# Swapping side chains on a nanobody against a Rav1 domain protein

The target is a eukaryotic RAVE complex protein Rav1 C-terminal domain-containing protein.

Target sequence: MESQRKSVRETLIQSVGFCPKDAIGWLYAARGYYKIKDYHSCVECVAPALRNEKTRREAQHLLAFSLMHTNQTEAAAGAFFKSVSLGNDTDWQPLVELFLEHPKLRLT

Starting nanobody: EVQLVESGGGVVQPGGSLRLSCAASGFTELILNMYWYRQAAGIERELIARIPDDGSTDYVDSVKGRFTISRDNSENTMYLQMNSLRAEDTGLYYCAAFTIDYFDPDPDEYWGQGTLVTVSS

Computed backbone of the complex, before any changes:
Amino acid sequence: MESQRKSVRETLIQSVGFCPKDAIGWLYAARGYYKIKDYHSCVECVAPALRNEKTRREAQHLLAFSLMHTNQTEAAAGAFFKSVSLGNDTDWQPLVELFLEHPKLRLT
Amino acid sequence: EVQLVESGGGVVQPGGSLRLSCAASGFTELILNMYWYRQAAGIERELIARIPDDGSTDYVDSVKGRFTISRDNSENTMYLQMNSLRAEDTGLYYCAAFTIDYFDPDPDEYWGQGTLVTVSS
């Protein structure tokens, strides 16, 4: 059953170019998708929020965790590194955990 | 150079079938999500199907049960199997990709040039 999830996901798909109007709106959408564990949709919503100074820090945090949850380990490590550089200081912890769990992981 | 190239468009009668392909080449970034969009004359381009790298699928209601999106990550190729075609399916079909740079994650979007599908009675 996906009626509630389909409604949110369907609105995003149908509303490309219309539903959220600014970076804050896109950040709220990303939070919603993250909460329902739709990490691929979360990543789509963080992109506009990454381009605005007021929303960038949280958007980068959400991007990193969403990439981790979709098993994109190399991209997630890069995203966590960027997240720490933007001031999400506690994100060093999941970054270290990725390297410990994936000893062949490289950032390059 | 980074490219998305669609193929497989053509003319078909109502009730017929077509299979579209989208070949992605030159990407060094992660291709996270891929999409099919379509554009009928005088109408805005609309998303019709999405397939993330994990193979899950999303469709708009008007194509559910008739269209099947699929993806071969090893070949960076996406497909759209279109069955039970209708006149309203006529349009230019675009491939799109949502990407993440591995080292400095910065989402980006890429578009193909489109392949024409004509459903004519």

Every structure here is modelled, and every effect on binding is a computer's judgment of that modelled interface, not a measurement.

## L30S

We begin in the binder's CDR1, where L30 rests against the target's Q72, and swap it for serine. The change is predicted to diminish binding, so the starting design remains our incumbent, the best so far. The candidate has no reliable pose to inspect, but serine may be too small to replace leucine's packing.

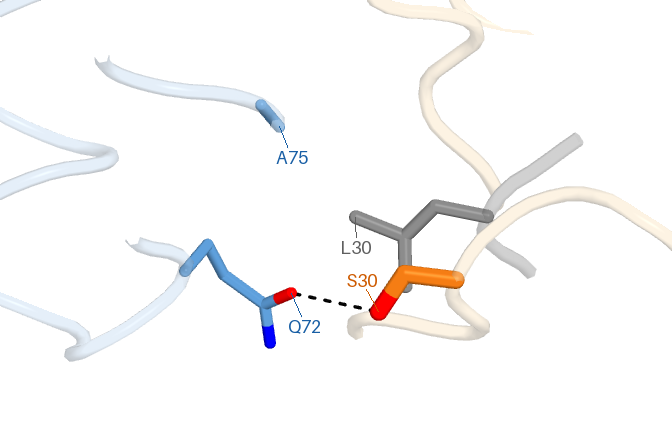
L30S beside target Q72 and A75, with the old side chain in gray, the new one in orange and target residues in blue. In every panel, a dashed line is a polar contact in that particular model; the text goes by what most predictions agree on, which may be fewer bonds.

## D58I

Binder D58, in CDR2, has no consistent contact with the target. Putting isoleucine there is computed to be unfavorable. Isoleucine finds no steady partner either, so the contacts don't explain the loss.

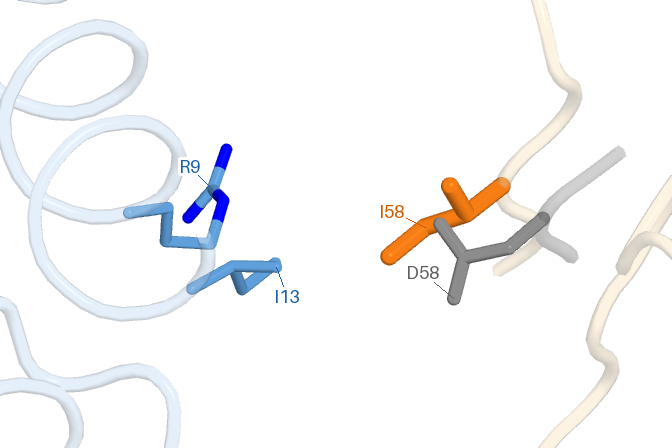
D58I, shown with target R9 and I13.

## I100L

Over in CDR3, I100 lies against the target's V43 and L67, and this candidate carries its isomer, leucine. Predicted binding is about the same, and the incumbent stays. Leucine keeps L67 but leaves V43, and the pose shifts: CDR1 loses packing against target H40 and V43, while binder L32 reaches Q72 and binder D54 hydrogen-bonds to H40. The gains and losses may roughly cancel.

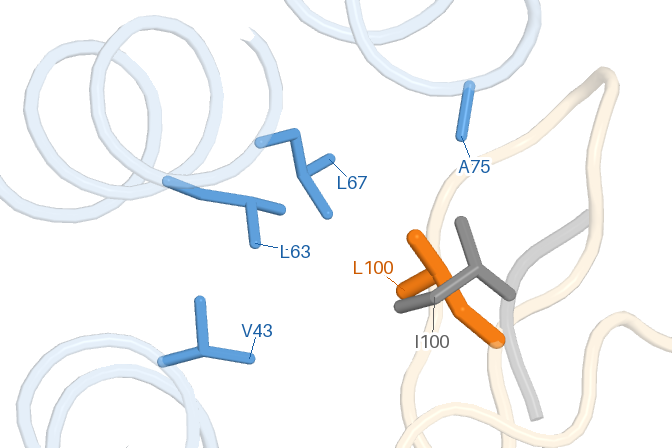
I100L among target V43, L63, L67 and A75.

## F98W

F98, also in CDR3, covers V43, E44 and A47 on a target helix. What about a larger ring system? With tryptophan, the nanobody is predicted to bind far more weakly. It can no longer be placed with confidence, which suggests that the space against this helix fits phenylalanine with little to spare.

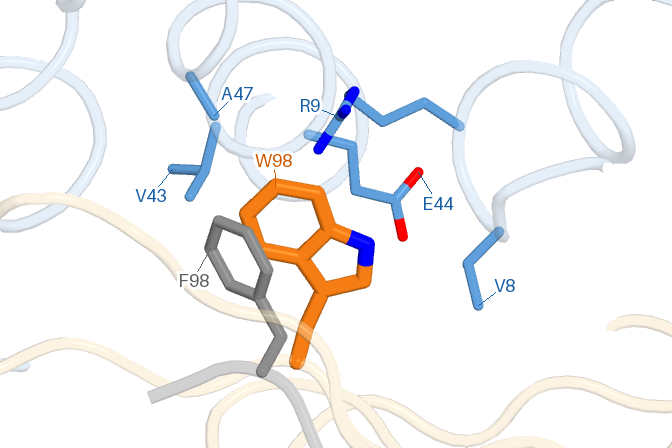
F98W with target V8, R9, V43, E44 and A47.

## D58Q

We return to binder D58, which lacks a steady target partner, and try glutamine. Computed binding hardly moves, so aspartate stays. Glutamine makes no lasting contact either. Set beside isoleucine, it hints that this position prefers a polar side chain but doesn't need the charge.

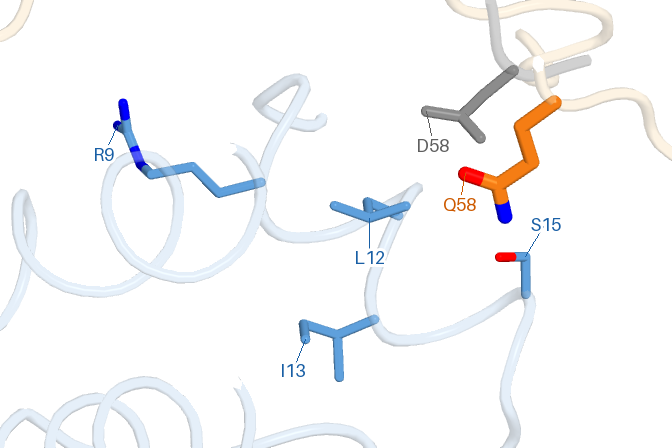
D58Q, shown with target R9, L12, I13 and S15.

## P107Q

Now glutamine replaces P107 in CDR3. The proline ring nestles against target A47 and L50, and its backbone hydrogen-bonds to R51. This swap is predicted to diminish binding sharply, and no dependable pose emerges. Proline both restrains a loop and offers a compact nonpolar surface, and a flexible, polar glutamine probably does neither job.

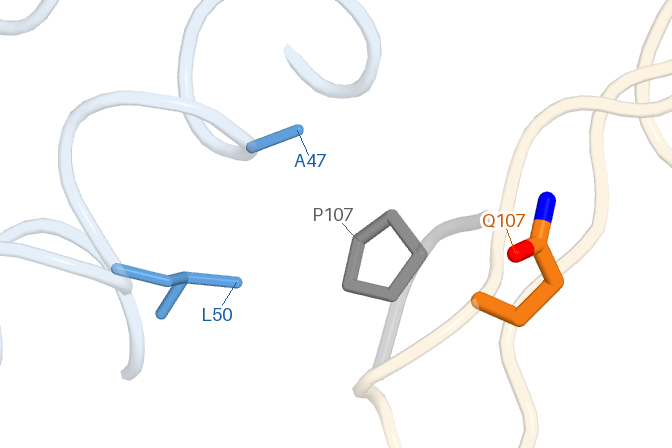
P107Q laid onto the incumbent's pose, with target A47 and L50.

## Y35R

Y35 in CDR1 leans on the target's E44 and hydrogen-bonds to it. Here it becomes arginine, a positive charge near that acid. The result is computed to be strongly unfavorable. The pose is uncertain, so we can only infer that opposite charge is no substitute for the way tyrosine's ring packs and positions its hydroxyl.

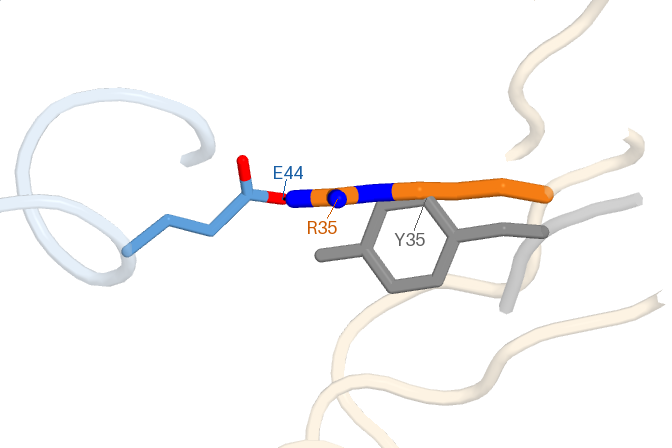
Y35R next to target E44.

## F103S

F103 in CDR3 only grazes the target's T108, and this candidate trims it to serine. It is predicted to bind much more weakly, with no trustworthy placement on the target. So faint a contact doesn't account for so large a loss. Perhaps the ring helps hold CDR3 in shape.

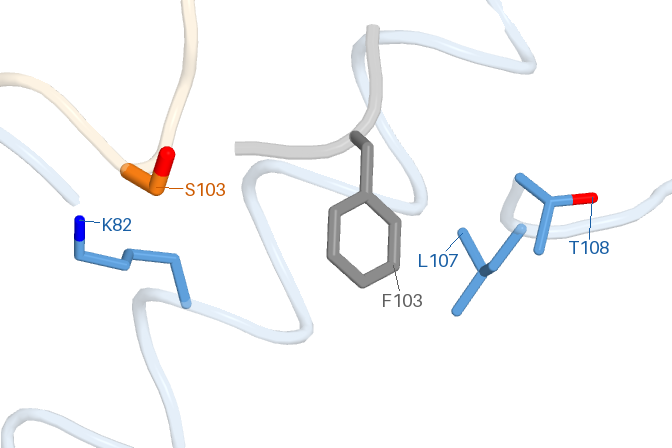
F103S overlaid on the incumbent's pose, with target K82, L107 and T108.

## D54Q

In CDR2, D54 sits against the target's H40. Swapping it for the longer, neutral glutamine is predicted to diminish binding. The contact with H40 becomes a backbone hydrogen bond, and CDR1 loses packing against H40 and V43, while the binder picks up contacts at target V8, L63 and L67. That mixed exchange gives no clear cause, though the short acid may suit the histidine better.

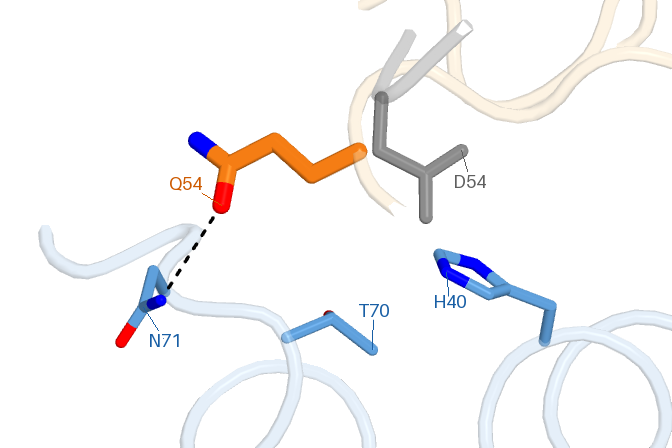
D54Q with target H40, T70 and N71.

## P107F

Back at binder P107, which touches target A47, L50 and R51, we now try a hydrophobic replacement, phenylalanine. The swap is computed to be highly unfavorable and leaves the pose unresolved. With polar and aromatic replacements both faring badly, proline's compact shape or its constraint on the backbone is probably what matters.

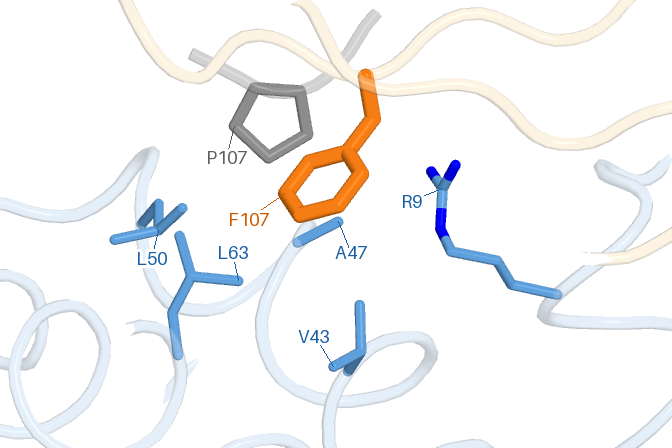
P107F amid target R9, V43, A47, L50 and L63.

## D53G

D53 in CDR2 hydrogen-bonds to the target's H40 and Q72, and glycine removes its side chain altogether. This candidate is predicted to bind far more weakly, and it settles into no convincing pose. We might blame the missing bonds, but glycine also frees the backbone, so a loosened CDR2 could just as well be responsible.

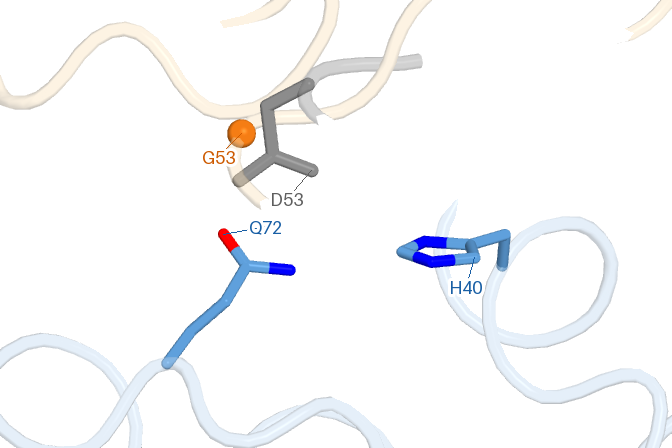
D53G beside target H40 and Q72.

## I100M

Methionine now takes the place of binder I100, against target V43 and L67. The swap is predicted to diminish binding greatly, and there is no reliable complex to examine. Since leucine is tolerated, this patch seems to prefer a branched hydrophobic side chain to a longer, more flexible one.

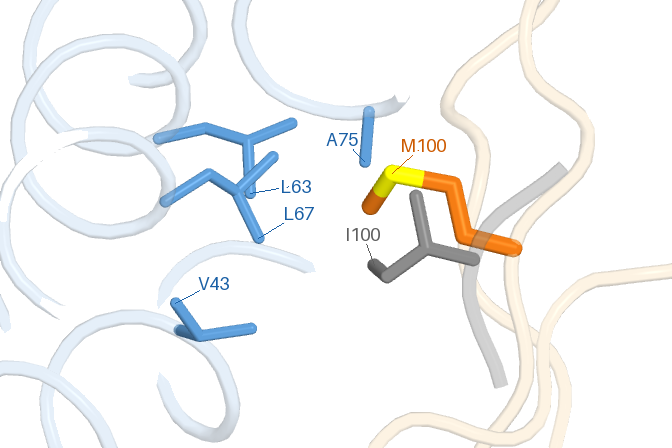
I100M among target V43, L63, L67 and A75.

## L30N

Binder L30 rests on target Q72, and asparagine sets an amide opposite that glutamine's own. The computed effect is unfavorable, leaving the starting design still the incumbent. N30 does touch Q72 and hydrogen-bond to it, and binder L32 reaches Q72 too. But CDR3 loses the salt bridge from D104 to target K82, along with P105's packing on G78 and A79. A local gain may come at a greater cost elsewhere.

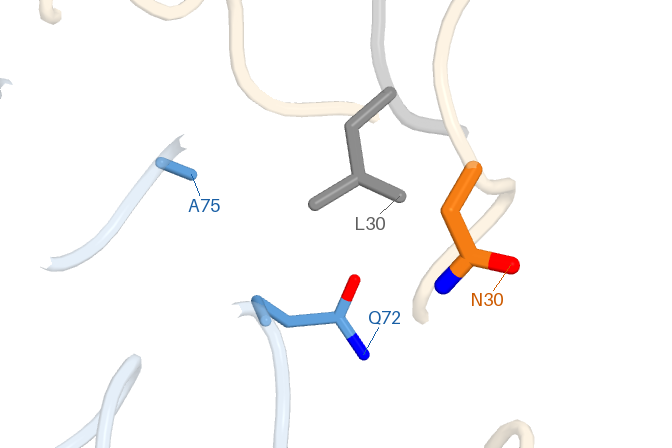
L30N with target Q72 and A75.

## P105F

P105 in CDR3 lies over the target's G78 and A79, and this candidate swaps it for phenylalanine. It is predicted to bind more tightly and becomes the incumbent. The ring keeps those contacts and extends to target L63, A75 and K82. Glycine and alanine leave room on a helix surface, and phenylalanine plausibly fills it better than proline. Elsewhere, CDR1 gives up packing on H40 and V43, while binder L32 meets L67, I100 meets L63 and D54 hydrogen-bonds to H40.

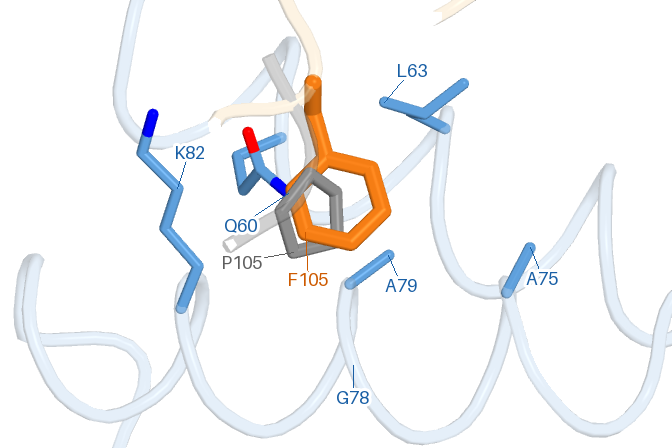
P105F with target Q60, L63, A75, G78, A79 and K82.

## D53R

In this incumbent, binder D53 hydrogen-bonds only to target Q72. Arginine reverses its charge. That is predicted to boost binding, and we carry it forward with P105F. R53 merely brushes Q72, while binder N33 gains a hydrogen bond to the backbone of target H40, so the benefit may be indirect. Aspartate's bond looks dispensable here, which fits the idea that glycine's trouble is flexibility, although that swap comes from a different incumbent.

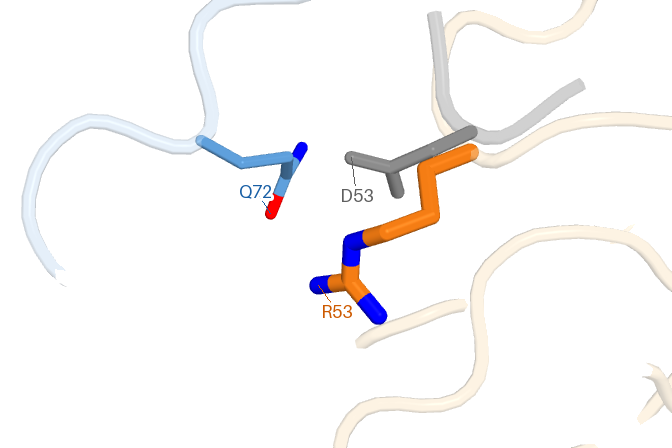
D53R next to target Q72.

## L32Q

L32 in CDR1 now sits against the target's L67, and it becomes glutamine. The swap is computed to be strongly unfavorable, so leucine stays. Q32 hydrogen-bonds to target Q72 instead of touching L67. Binder L30 loses Q72, N33 loses its bond to H40, and F105 trades A75 for L63. The new polar bond apparently can't repay the lost hydrophobic packing and the disturbance nearby.

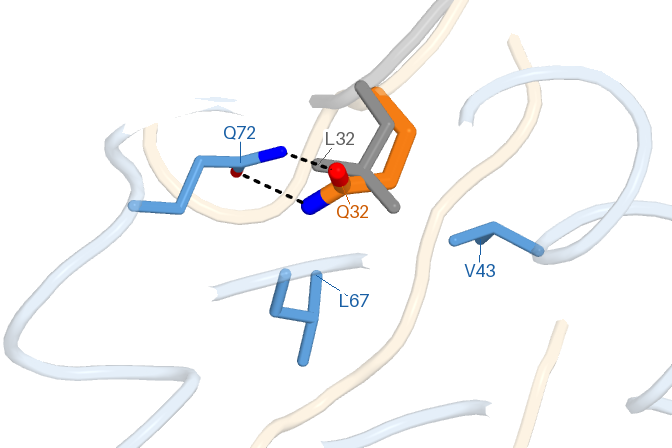
L32Q with target V43, L67 and Q72.

## Y102I

Y102 in CDR3 touches target E74 and A75 in the starting design but has no stable partner in the incumbent. With isoleucine there, the nanobody is predicted to bind more tightly, and this candidate takes over. I102 itself only skims target T108, but binder L32 regains V43 and F105 settles against L63. The smaller side chain may let other residues seat better.

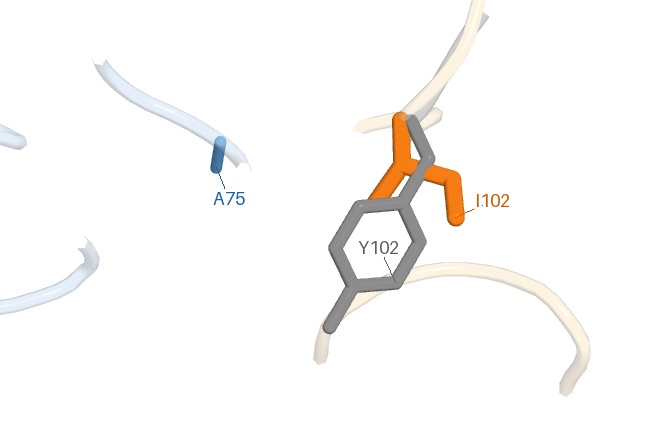
Y102I, shown with target A75.

## L30I

Binder L30 still lies against target Q72, and isoleucine moves its branch point closer to the backbone. This is predicted to diminish binding, so the incumbent stands. I30 makes only glancing contact with Q72 and A75, binder L32 moves from V43 to Q72, and P107 loses its backbone bond to target R51. Taken with serine and asparagine, this suggests that leucine's particular shape matters, beyond its hydrophobicity.

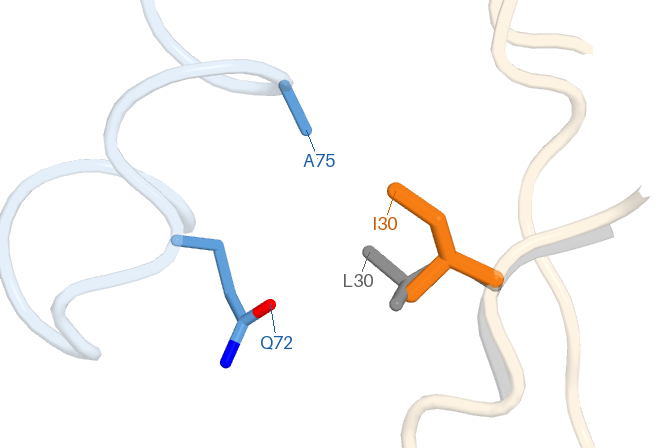
L30I beside target Q72 and A75.

## D53R, Y102I and P105F together

The best design overall carries these three swaps. It is predicted to bind far more tightly than the starting nanobody, and its interface is modelled with confidence.

Final nanobody: EVQLVESGGGVVQPGGSLRLSCAASGFTELILNMYWYRQAAGIERELIARIPRDGSTDYVDSVKGRFTISRDNSENTMYLQMNSLRAEDTGLYYCAAFTIDIFDFDPDEYWGQGTLVTVSS

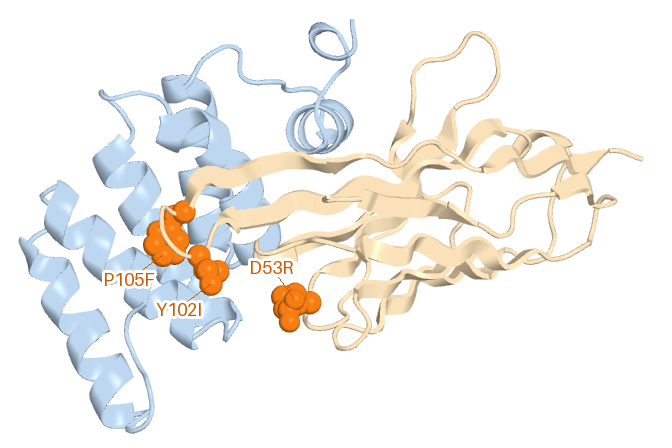
The whole final complex, with the target in pale blue, the binder in pale orange and the side chains changed by D53R, Y102I and P105F as orange spheres.

So what does this target want from a binder? The predictions favor closely fitted nonpolar side chains along its helices. In CDR3, that means phenylalanine at 98 over target V43, E44 and A47, isoleucine or leucine at 100 near L63 and L67, phenylalanine at 105 across G78 and A79, and proline at 107 against A47 and L50. In CDR1, they favor leucine at 30 against target Q72 and at 32 against V43 and L67.

Polar contacts surround that packing. Target E44 takes hydrogen bonds from binder N33 and Y35 and a salt bridge from R50, while target H40 engages binder N33, P52 and D54. Binder D106 and E109 pair with target R51 and R9, though no candidate tests those bridges. Where contact is light or absent, the predictions favor arginine at binder position 53, isoleucine at 102, phenylalanine at 103 and a polar residue at 58.

They argue against extra bulk at 98, methionine at 100, glycine at 53, serine at 103, polar replacements for the CDR1 leucines, and the swaps tried at Y35, D54 and P107. A new hydrogen bond to target Q72 is not enough by itself: at both 30 and 32, it arrives with lost packing and weaker predicted binding.